# Tuning a nanobody against DinB, variant by variant

The target is the bacterial damage-inducible protein DinB: MREIIIRNMKDRFNVLNELAKSLTQEQFCSKLDVPKSKSVEEHLWCIIGARESYFRALLAGQWQGFHCSLADDSDQSNYERALQETQARFDRVLCDVHWSESTEKLLASLYEHEVMHEGQMIRLVYGLGLEMPQSSQWA

The starting nanobody, numbered sequentially along its chain: QVQLQESGGGLVQAGGSLRLSCAASGSSFSFDYMTWYRQAPGKQREWVATMLIFGSKFYASSVEGRFTLSRDNAKNTVYLQMNSLKPEDTAVYYCNLALSKGEYWGQGTQVTVSS

Structure prediction before any mutation:
């Protein structure tokens, strides 16, 4: 099960890297006119923070709280860089994890979180009248 | 802007219970992560418990089985039920909320557990 989740996470990295690069700055920050709508930027802020927080938790063997390193004034290029940096860090972190039921649950929770945000972003992107990158268009 | 207000702290004897509240105002209560931290005098702030948007909950090993997170969406409030309190639980408890590109903090509420 763990190996399948790891492979699927890498597909999620590729989709989000393509999405972040494909948008203009205006589109990156746009929301739908519905309650509680989040922009791609706001979704990616949470995704980056979660990657960073779950990586710390995996190495420590337990959850240690949430924090996102991206400043409030970060621009789209900062997000693109953070997506790439956390993607690269993922393989390194996995080599150092002491695997147990607890750390496998943490990995599964990270994957669930990424997929949930991607699903919401698909609806956002289509609601803005845009298309998803080709790598994610099966949905 | 989201503003957080902790309440429910106080003095209690060891073995007793308290319920802390973190109430949000300024917008509808929604979060990606809600966390309780605590800080005892002369110590670093430590993580206590976190609730995720879809109901997953994490607890520090020192409080697991004794502390329980819950939420009331109608009141825009998250609760920390603290049972079987010990003198070691004495600290200022802080509510932290991560939402939409921001982390928000409450002012803290004092919990004192006497032996």
């Amino acid at each position: 099960m763990r190996e399948i989740i790891i492979r699927n996470m890498k597909d999620r990295f590729n989709v989000l890297n393509e999405l972040a690069k494909s948008l203009t700055q205006e589109q990156f920050c746009s929301k739908l006119d519905v309650p509680k709508s989040k922009s791609v930027e706001e979704h990616l802020w949470c995704i980056i923070g979660a990657r960073e927080s779950y990586f710390r938790a995996l190495l420590a063997g337990q959850w240690q709280g949430f924090h996102c390193s991206l400043a409030d004034d970060s621009d789209q290029s900062n997000y693109e860089r953070a997506l790439q940096e956390t993607q690269a860090r993922f393989d390194r972190v996995l080599c150092d994890v002491h695997w147990s039921e607890s750390t496998e649950k943490l990995l599964a929770s990270l994957y669930e979180h990424e997929v949930m945000h991607e699903g919401q972003m698909i609806r956002l992107v289509y609601g803005l009248g845009l298309e998803m990158p080709q790598s994610s268009q099966w949905a | 802007q989201v503003q957080l207000q902790e309440s429910g702290g106080g003095l209690v004897q060891a073995g007793g219970s308290l319920r802390l509240s973190c109430a949000a105002s300024g917008s509808s209560f929604s979060f990606d992560y809600m966390t309780w931290y605590r800080q005892a005098p002369g110590k670093q702030r430590e993580w206590v418990a976190t609730m995720l948007i879809f109901g997953s909950k994490f607890y520090a090993s020192s409080v697991e089985g004794r502390f329980t997170l819950s939420r009331d969406n109608a009141k825009n409030t998250v609760y920390l039920q603290m049972n079987s309190l010990k003198p070691e639980d004495t600290a200022v408890y802080y509510c932290n909320l991560a939402l939409s590109k921001g982390e928000y903090w409450g002012q803290g509420t004092q919990v004192t557990v006497s032996s």

All structures and binding effects described here come from computation, not from experiment.

## 1. D32→R

The first variant mutates the binder's CDR1 with D32→R, and it ranks far worse than the starting design. D32 forms a salt bridge with the target's K38 and rests against its C46. With arginine there, the nanobody cannot be placed reliably on the target. Setting a positive charge opposite a lysine is a likely cause.

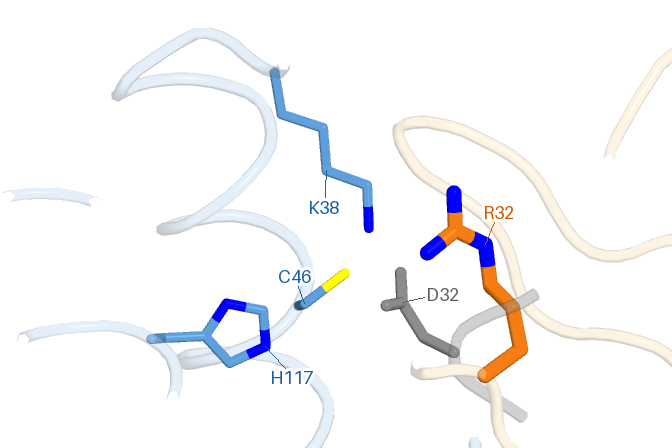
D32→R near the target's K38, C46 and H117, with the old side chain gray, the new one orange and target residues blue. Here and below, any dashes link polar atoms that lie close in one sampled model; some don't hold up in repeat predictions, and the text doesn't count them.

## 2. Y33→P, L52→Y, F58→M and S100→I

Combining Y33→P, L52→Y, F58→M and S100→I puts the variant far behind the start in the prediction. No trustworthy complex emerges, so only the old contacts offer clues. The binder's Y33 sits among the target's C46, W63, F66 and H113, hydrogen-bonding to the last, while F58 leans on the target's W63 and L106. Losing those aromatic rings is plausibly costly, though the mutations cannot be judged separately.

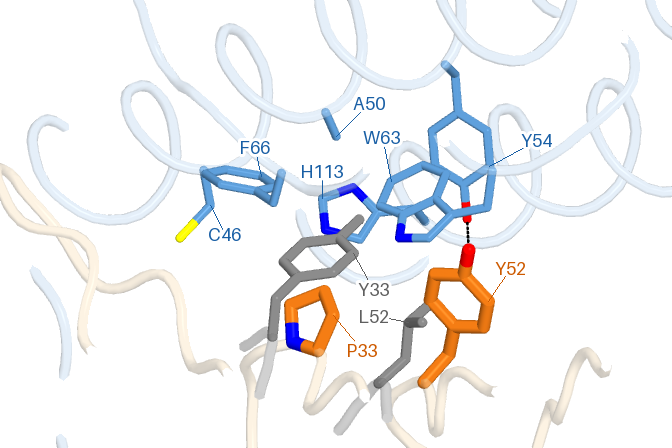
Y33→P and L52→Y with the target's Y54, W63, F66 and H113.

## 3. Y33→M and F58→Y

The predicted effect of Y33→M with F58→Y in CDR2 is negative. Methionine still touches the target's W63 and F66 but gives up the hydrogen bond to H113. The new tyrosine bonds to the target's S109 and leaves W63. Meanwhile, the binder's D32 trades its bridge to the target's K38 for hydrogen bonds to H113 and H117. The new bonds apparently do not repay the losses.

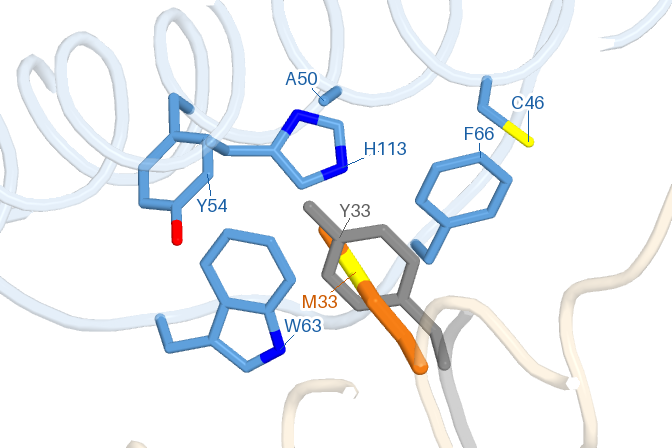
Y33→M among the target's C46, A50, W63, F66 and H113.

## 4. D32→N

On its own, D32→N ranks worse than the start. Asparagine is nearly the shape of aspartate but has no charge, and it only grazes the target's K38. The binder's A98 also slips off the target's W45. So small a substitution suggests that the negative charge itself matters here.

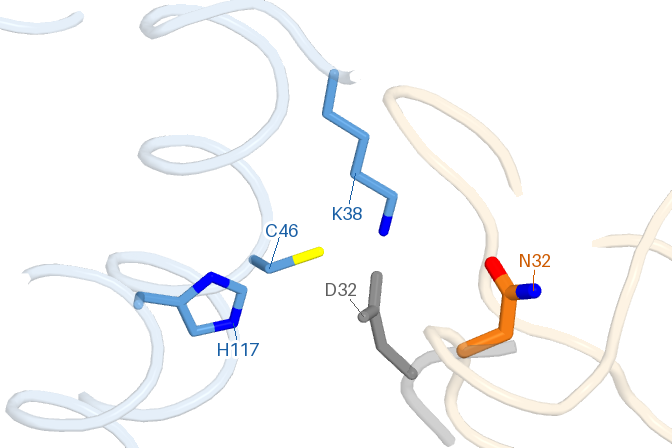
D32→N beside the target's K38 and C46.

## 5. L52→D

With L52→D in CDR2, the variant comes out ahead in the prediction and becomes the best design so far. Leucine only brushes the target's Y54, and aspartate only brushes its H113. These faint contacts do not explain the gain, but D52 is carried forward.

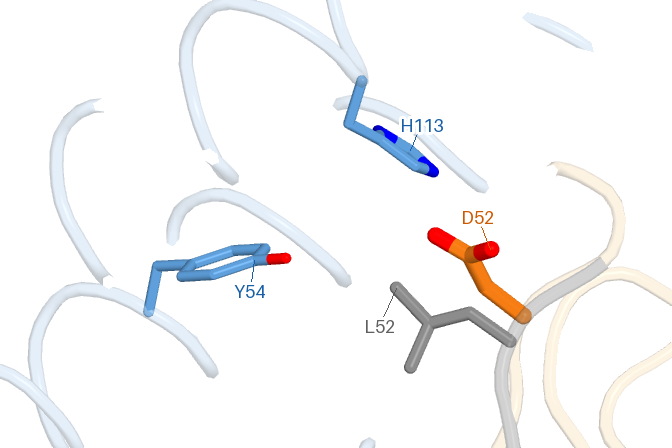
L52→D with the target's Y54 and H113.

## 6. K101→L

The CDR3 mutation K101→L ranks worse than the best design so far. Lysine lies along the target's E41 and W45 and forms a salt bridge with E41. Leucine touches both, plus the target's E42, but cannot pair with a charge. A greasy side chain seems a poor substitute beside these glutamates.

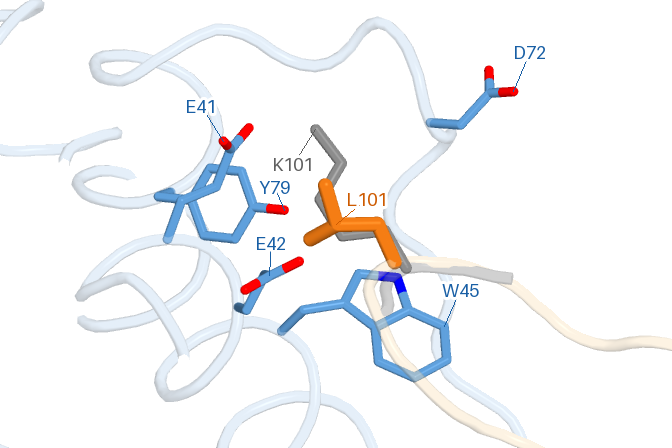
K101→L near the target's E41, E42 and W45.

## 7. D32→Y and K101→H

Pairing D32→Y with K101→H has a strongly negative predicted effect. Tyrosine finds no lasting partner, so the bridge to the target's K38 disappears. Histidine reduces the salt bridge with the target's E41 to a hydrogen bond. The binder's F31 picks up the target's M116 and Q120, but that seems not to offset the missing charge pairs.

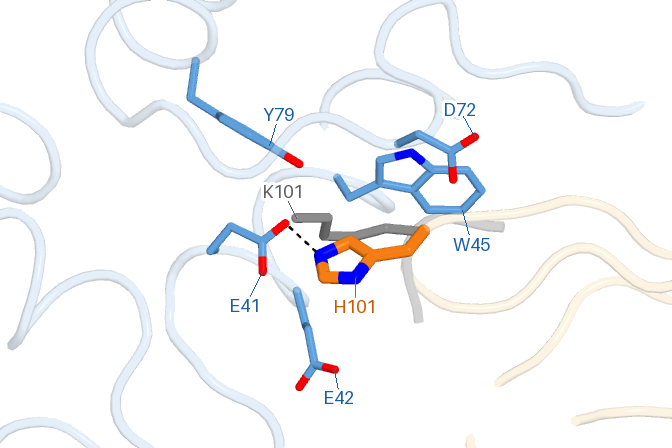
K101→H near the target's E41, E42 and W45.

## 8. S30→T and D32→R

The CDR1 pair S30→T and D32→R falls far behind in the prediction. Threonine loses serine's faint contact with the target's K36 and K38. Arginine ends up near K38, where the positive charges should repel, and the binder's F58 lifts off the target's Y54 and L106. Since D32→R was very costly alone, it is the likelier culprit.

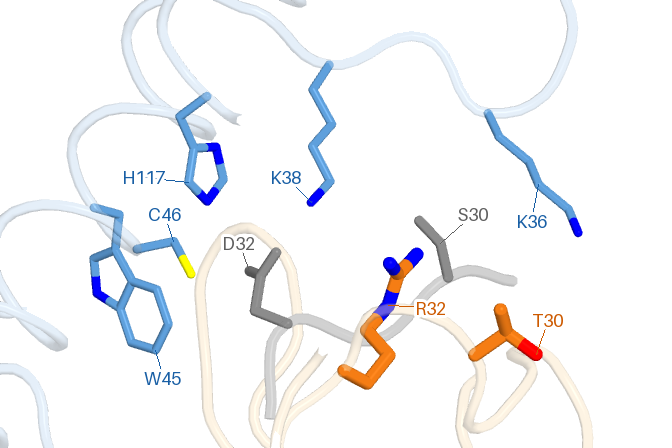
S30→T and D32→R near the target's K36, K38 and C46.

## 9. F29→N, S30→L, D32→E and T50→E

Together, F29→N, S30→L, D32→E and T50→E rank far worse, and the binder's placement becomes uncertain. Its F29 and S30 hardly reach the target, and glutamate preserves the charge at 32. T50 in CDR2, however, both touches and hydrogen-bonds to the target's W63. A longer, charged residue may fit badly there, though this variant does not isolate it.

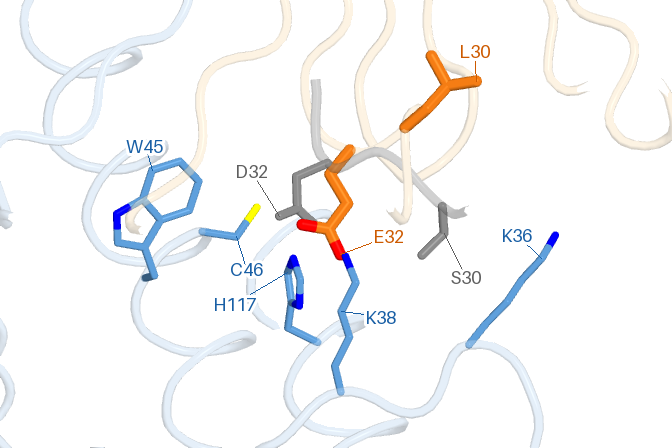
D32→E and S30→L, overlaid on the earlier design's pose, near the target's K36, K38 and C46.

## 10. I53→E and K101→P

The predicted effect of I53→E in CDR2 with K101→P is positive, and both mutations join the best design so far. Isoleucine scarcely reaches the target's K38, whereas glutamate forms a salt bridge with it. Proline gives up the bridge to the target's E41, but makes a backbone hydrogen bond to W45 and touches D72. Next door, the binder's S100 settles against the target's E42 and W45. Proline may hold CDR3 in a useful shape, although either mutation could account for the gain.

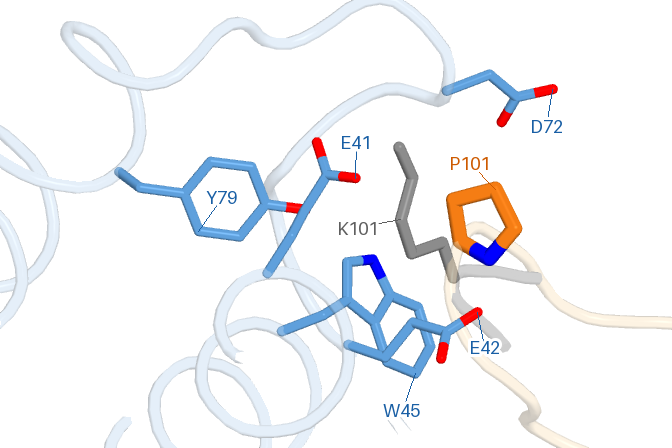
K101→P with the target's E41, W45 and D72.

## 11. F54→G

Stripping a CDR2 side chain with F54→G leaves the variant behind in the prediction. The phenylalanine lies against H113, M116 and H117 on a target helix, and glycine has nothing to cover them with. The binder's Y33 and F58 also lose contacts, so the ring may help seat its neighbors.

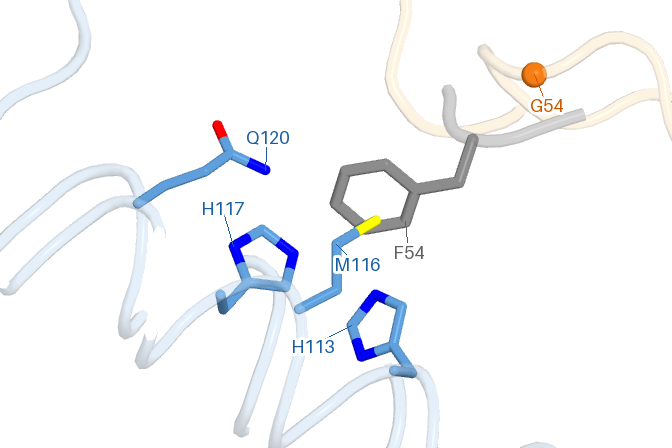
F54→G opposite the target's H113, M116 and H117.

## 12. Y33→H, S100→M, P101→E and G102→I

The variant carrying Y33→H, S100→M, P101→E and G102→I ranks far worse. The smaller histidine keeps the target's F66 and H113 but loses C46, A50 and W63. Methionine makes only glancing contacts, and isoleucine, like glycine, just skims the target's W45. Glutamate gains a hydrogen bond to the target's Y79 but sits near the equally negative E41. Both the poorer filling and the repulsion may contribute.

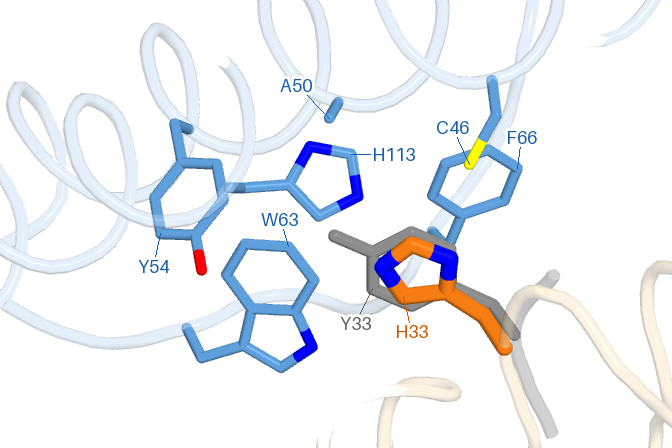
Y33→H among the target's C46, A50, W63, F66 and H113.

## 13. D32→E and P101→L

For D32→E with P101→L, the predicted effect is negative. Glutamate keeps aspartate's contacts with the target's K38 and C46, including the salt bridge. Leucine spreads over the target's E41, E42 and W45 but loses the backbone hydrogen bond, and the binder's S100 leaves W45. The contacts point toward position 101, without clearing the glutamate.

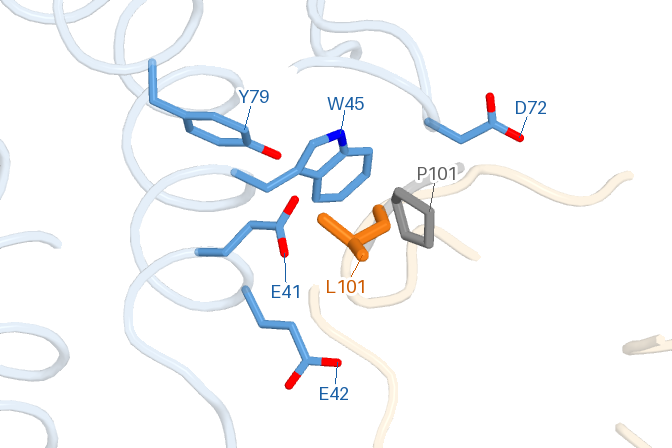
P101→L near the target's E41, E42, W45 and D72.

## 14. E53→I and P101→R

Making E53→I and P101→R together ranks worse. Isoleucine removes this position's salt bridge with the target's K38, while arginine creates one with its E41. The backbone bond to the target's W45 goes, as do the binder's S100 contacts with E42 and W45. This roughly reverses variant 10, and restoring a positive charge at 101 is not enough to compensate.

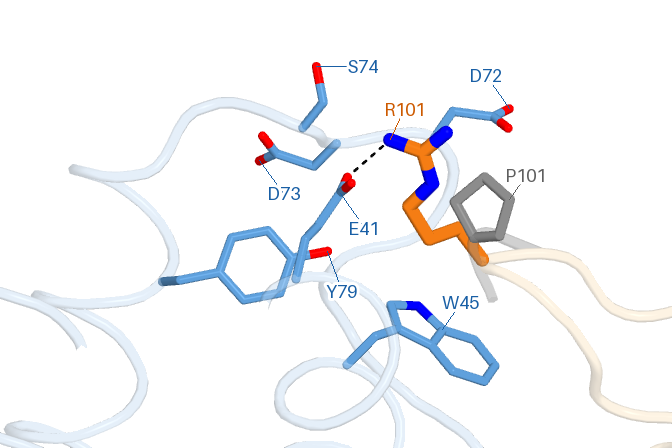
P101→R near the target's E41, W45 and D72.

## 15. F54→I, F58→A, P101→F and E103→T

The combination of F54→I, F58→A, P101→F and E103→T comes out far behind in the prediction. Isoleucine loses the target's H113, M116 and H117, alanine loses its Y54 and W63, and threonine loses the hydrogen bond to its H67. The new phenylalanine covers the target's E41, E42, W45 and D72, but without the backbone bond. Giving up so much across CDR2 and CDR3 probably explains the size of the drop.

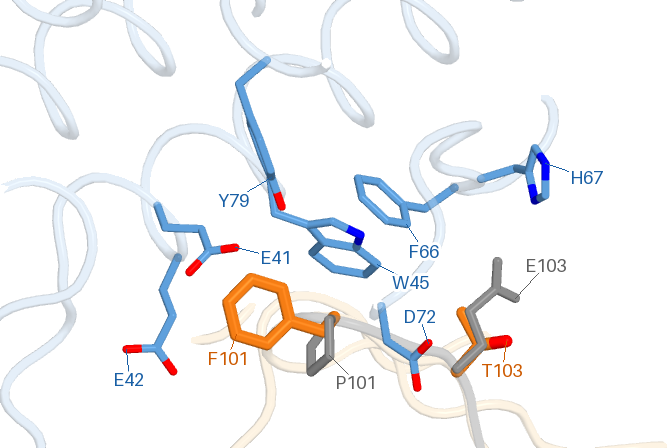
P101→F and E103→T with the target's E41, W45, H67 and D72.

## 16. F31→I, Y33→W, S56→K and G102→R

Introducing F31→I, Y33→W, S56→K and G102→R ranks better, and all four are kept in the best design so far. Position 31 has no persistent contact either way. Tryptophan lays a broader ring against the target's A50, W63, F66 and H113, though tyrosine's hydrogen bond and C46 contact go.

Lysine reaches further than serine and hydrogen-bonds to the target's S109, and arginine forms a salt bridge with its D72. The binder's E53 loses its bridge to the target's K38, so that pair appears dispensable in this setting. No single mutation can be given the credit.

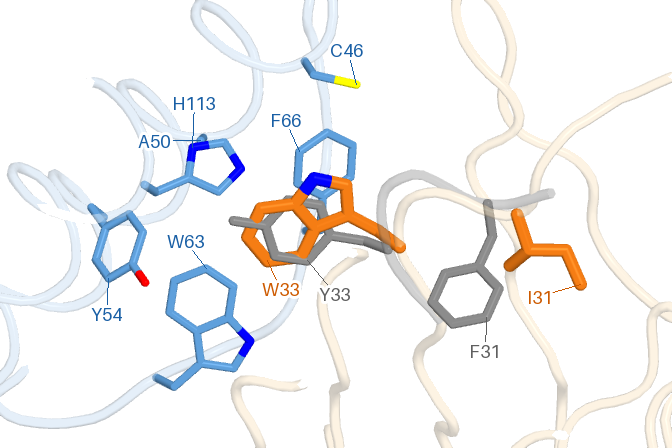
Y33→W and F31→I, with the target's A50, W63, F66 and H113.

## 17. D32→S and W33→R

D32→S with W33→R has a negative predicted effect. Serine lets go of the target's K38 and C46. Arginine touches the target's F66 and hydrogen-bonds to H113, but abandons A50 and W63, and the binder's T50 loses W63 too. The binder's S30 and I31 gain contacts around the target's K36 and K38, apparently too little to replace a charge pair and a large ring.

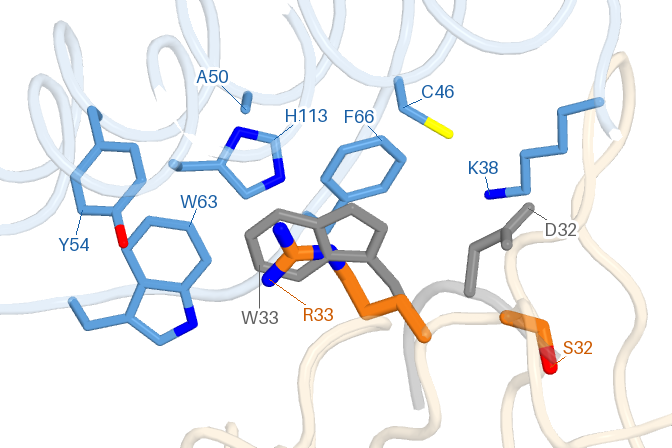
D32→S and W33→R with the target's K38, W63, F66 and H113.

## 18. D32→I

The single mutation D32→I comes out behind in the prediction. Isoleucine still rests against the target's K38 and C46, and the binder even gains contacts elsewhere, but the salt bridge is gone. As with asparagine, occupying the space seems not to replace the charge.

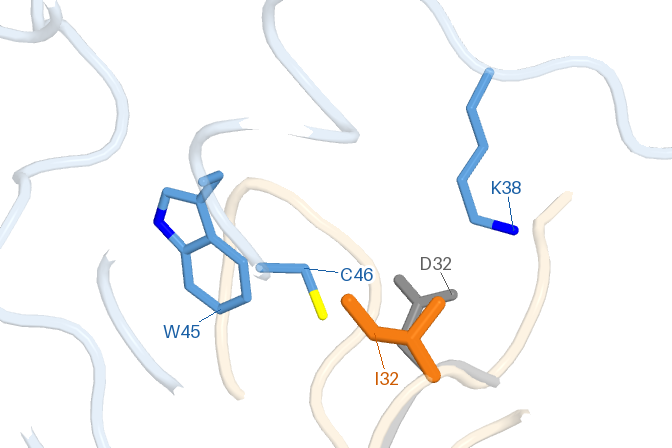
D32→I against the target's K38 and C46.

## The best design overall

Variant 16 is the overall best. It ranks far better than the start and has a confidently predicted interface, carrying F31→I, Y33→W, L52→D, I53→E, S56→K, K101→P and G102→R.

Its sequence is: QVQLQESGGGLVQAGGSLRLSCAASGSSFSIDWMTWYRQAPGKQREWVATMDEFGKKFYASSVEGRFTLSRDNAKNTVYLQMNSLKPEDTAVYYCNLALSPREYWGQGTQVTVSS

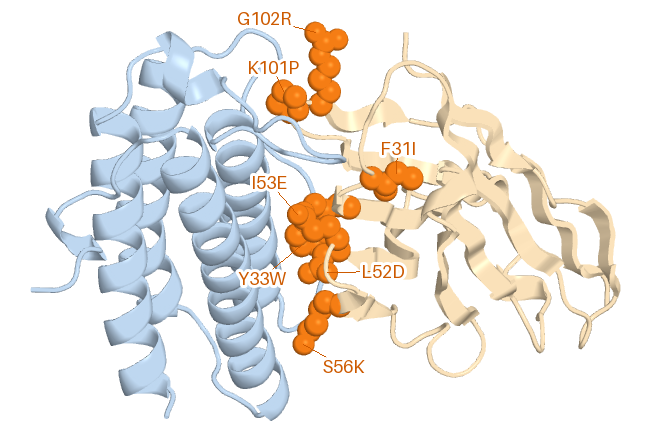
The whole final complex, with the target pale blue, the binder pale orange and side chains that differ from the start as orange spheres.

## What DinB wants from a binder

The predictions favor an aromatic core. A large ring at binder position 33 meets the target's A50, W63, F66 and H113. The binder's framework W47, T50 and F58 also gather around the target's W63, while its F54 covers the target's H113, M116 and H117.

Around that core, they favor well-matched polar groups. The clearest case is aspartate at binder position 32, facing the target's K38. The best design also pairs its K56 with the target's S109, R102 with D72, and E103 with H67, though none was tested alone. Aspartate at binder position 52 is preferred to leucine for reasons the contacts leave open.

In CDR3, the favored arrangement sets the binder's A98, S100 and P101 against the target's W45, with a backbone hydrogen bond from the proline position. Proline arrived alongside another mutation, but every variant that replaced it ranked worse.

The predictions argue against a neutral or, above all, positive residue at binder position 32, against leucine at 101, and against removing the ring at 54. Variants that replaced the rings at 33 or 58 with non-aromatic residues, or put an acid beside the target's E41, also fared poorly, although always with other mutations present.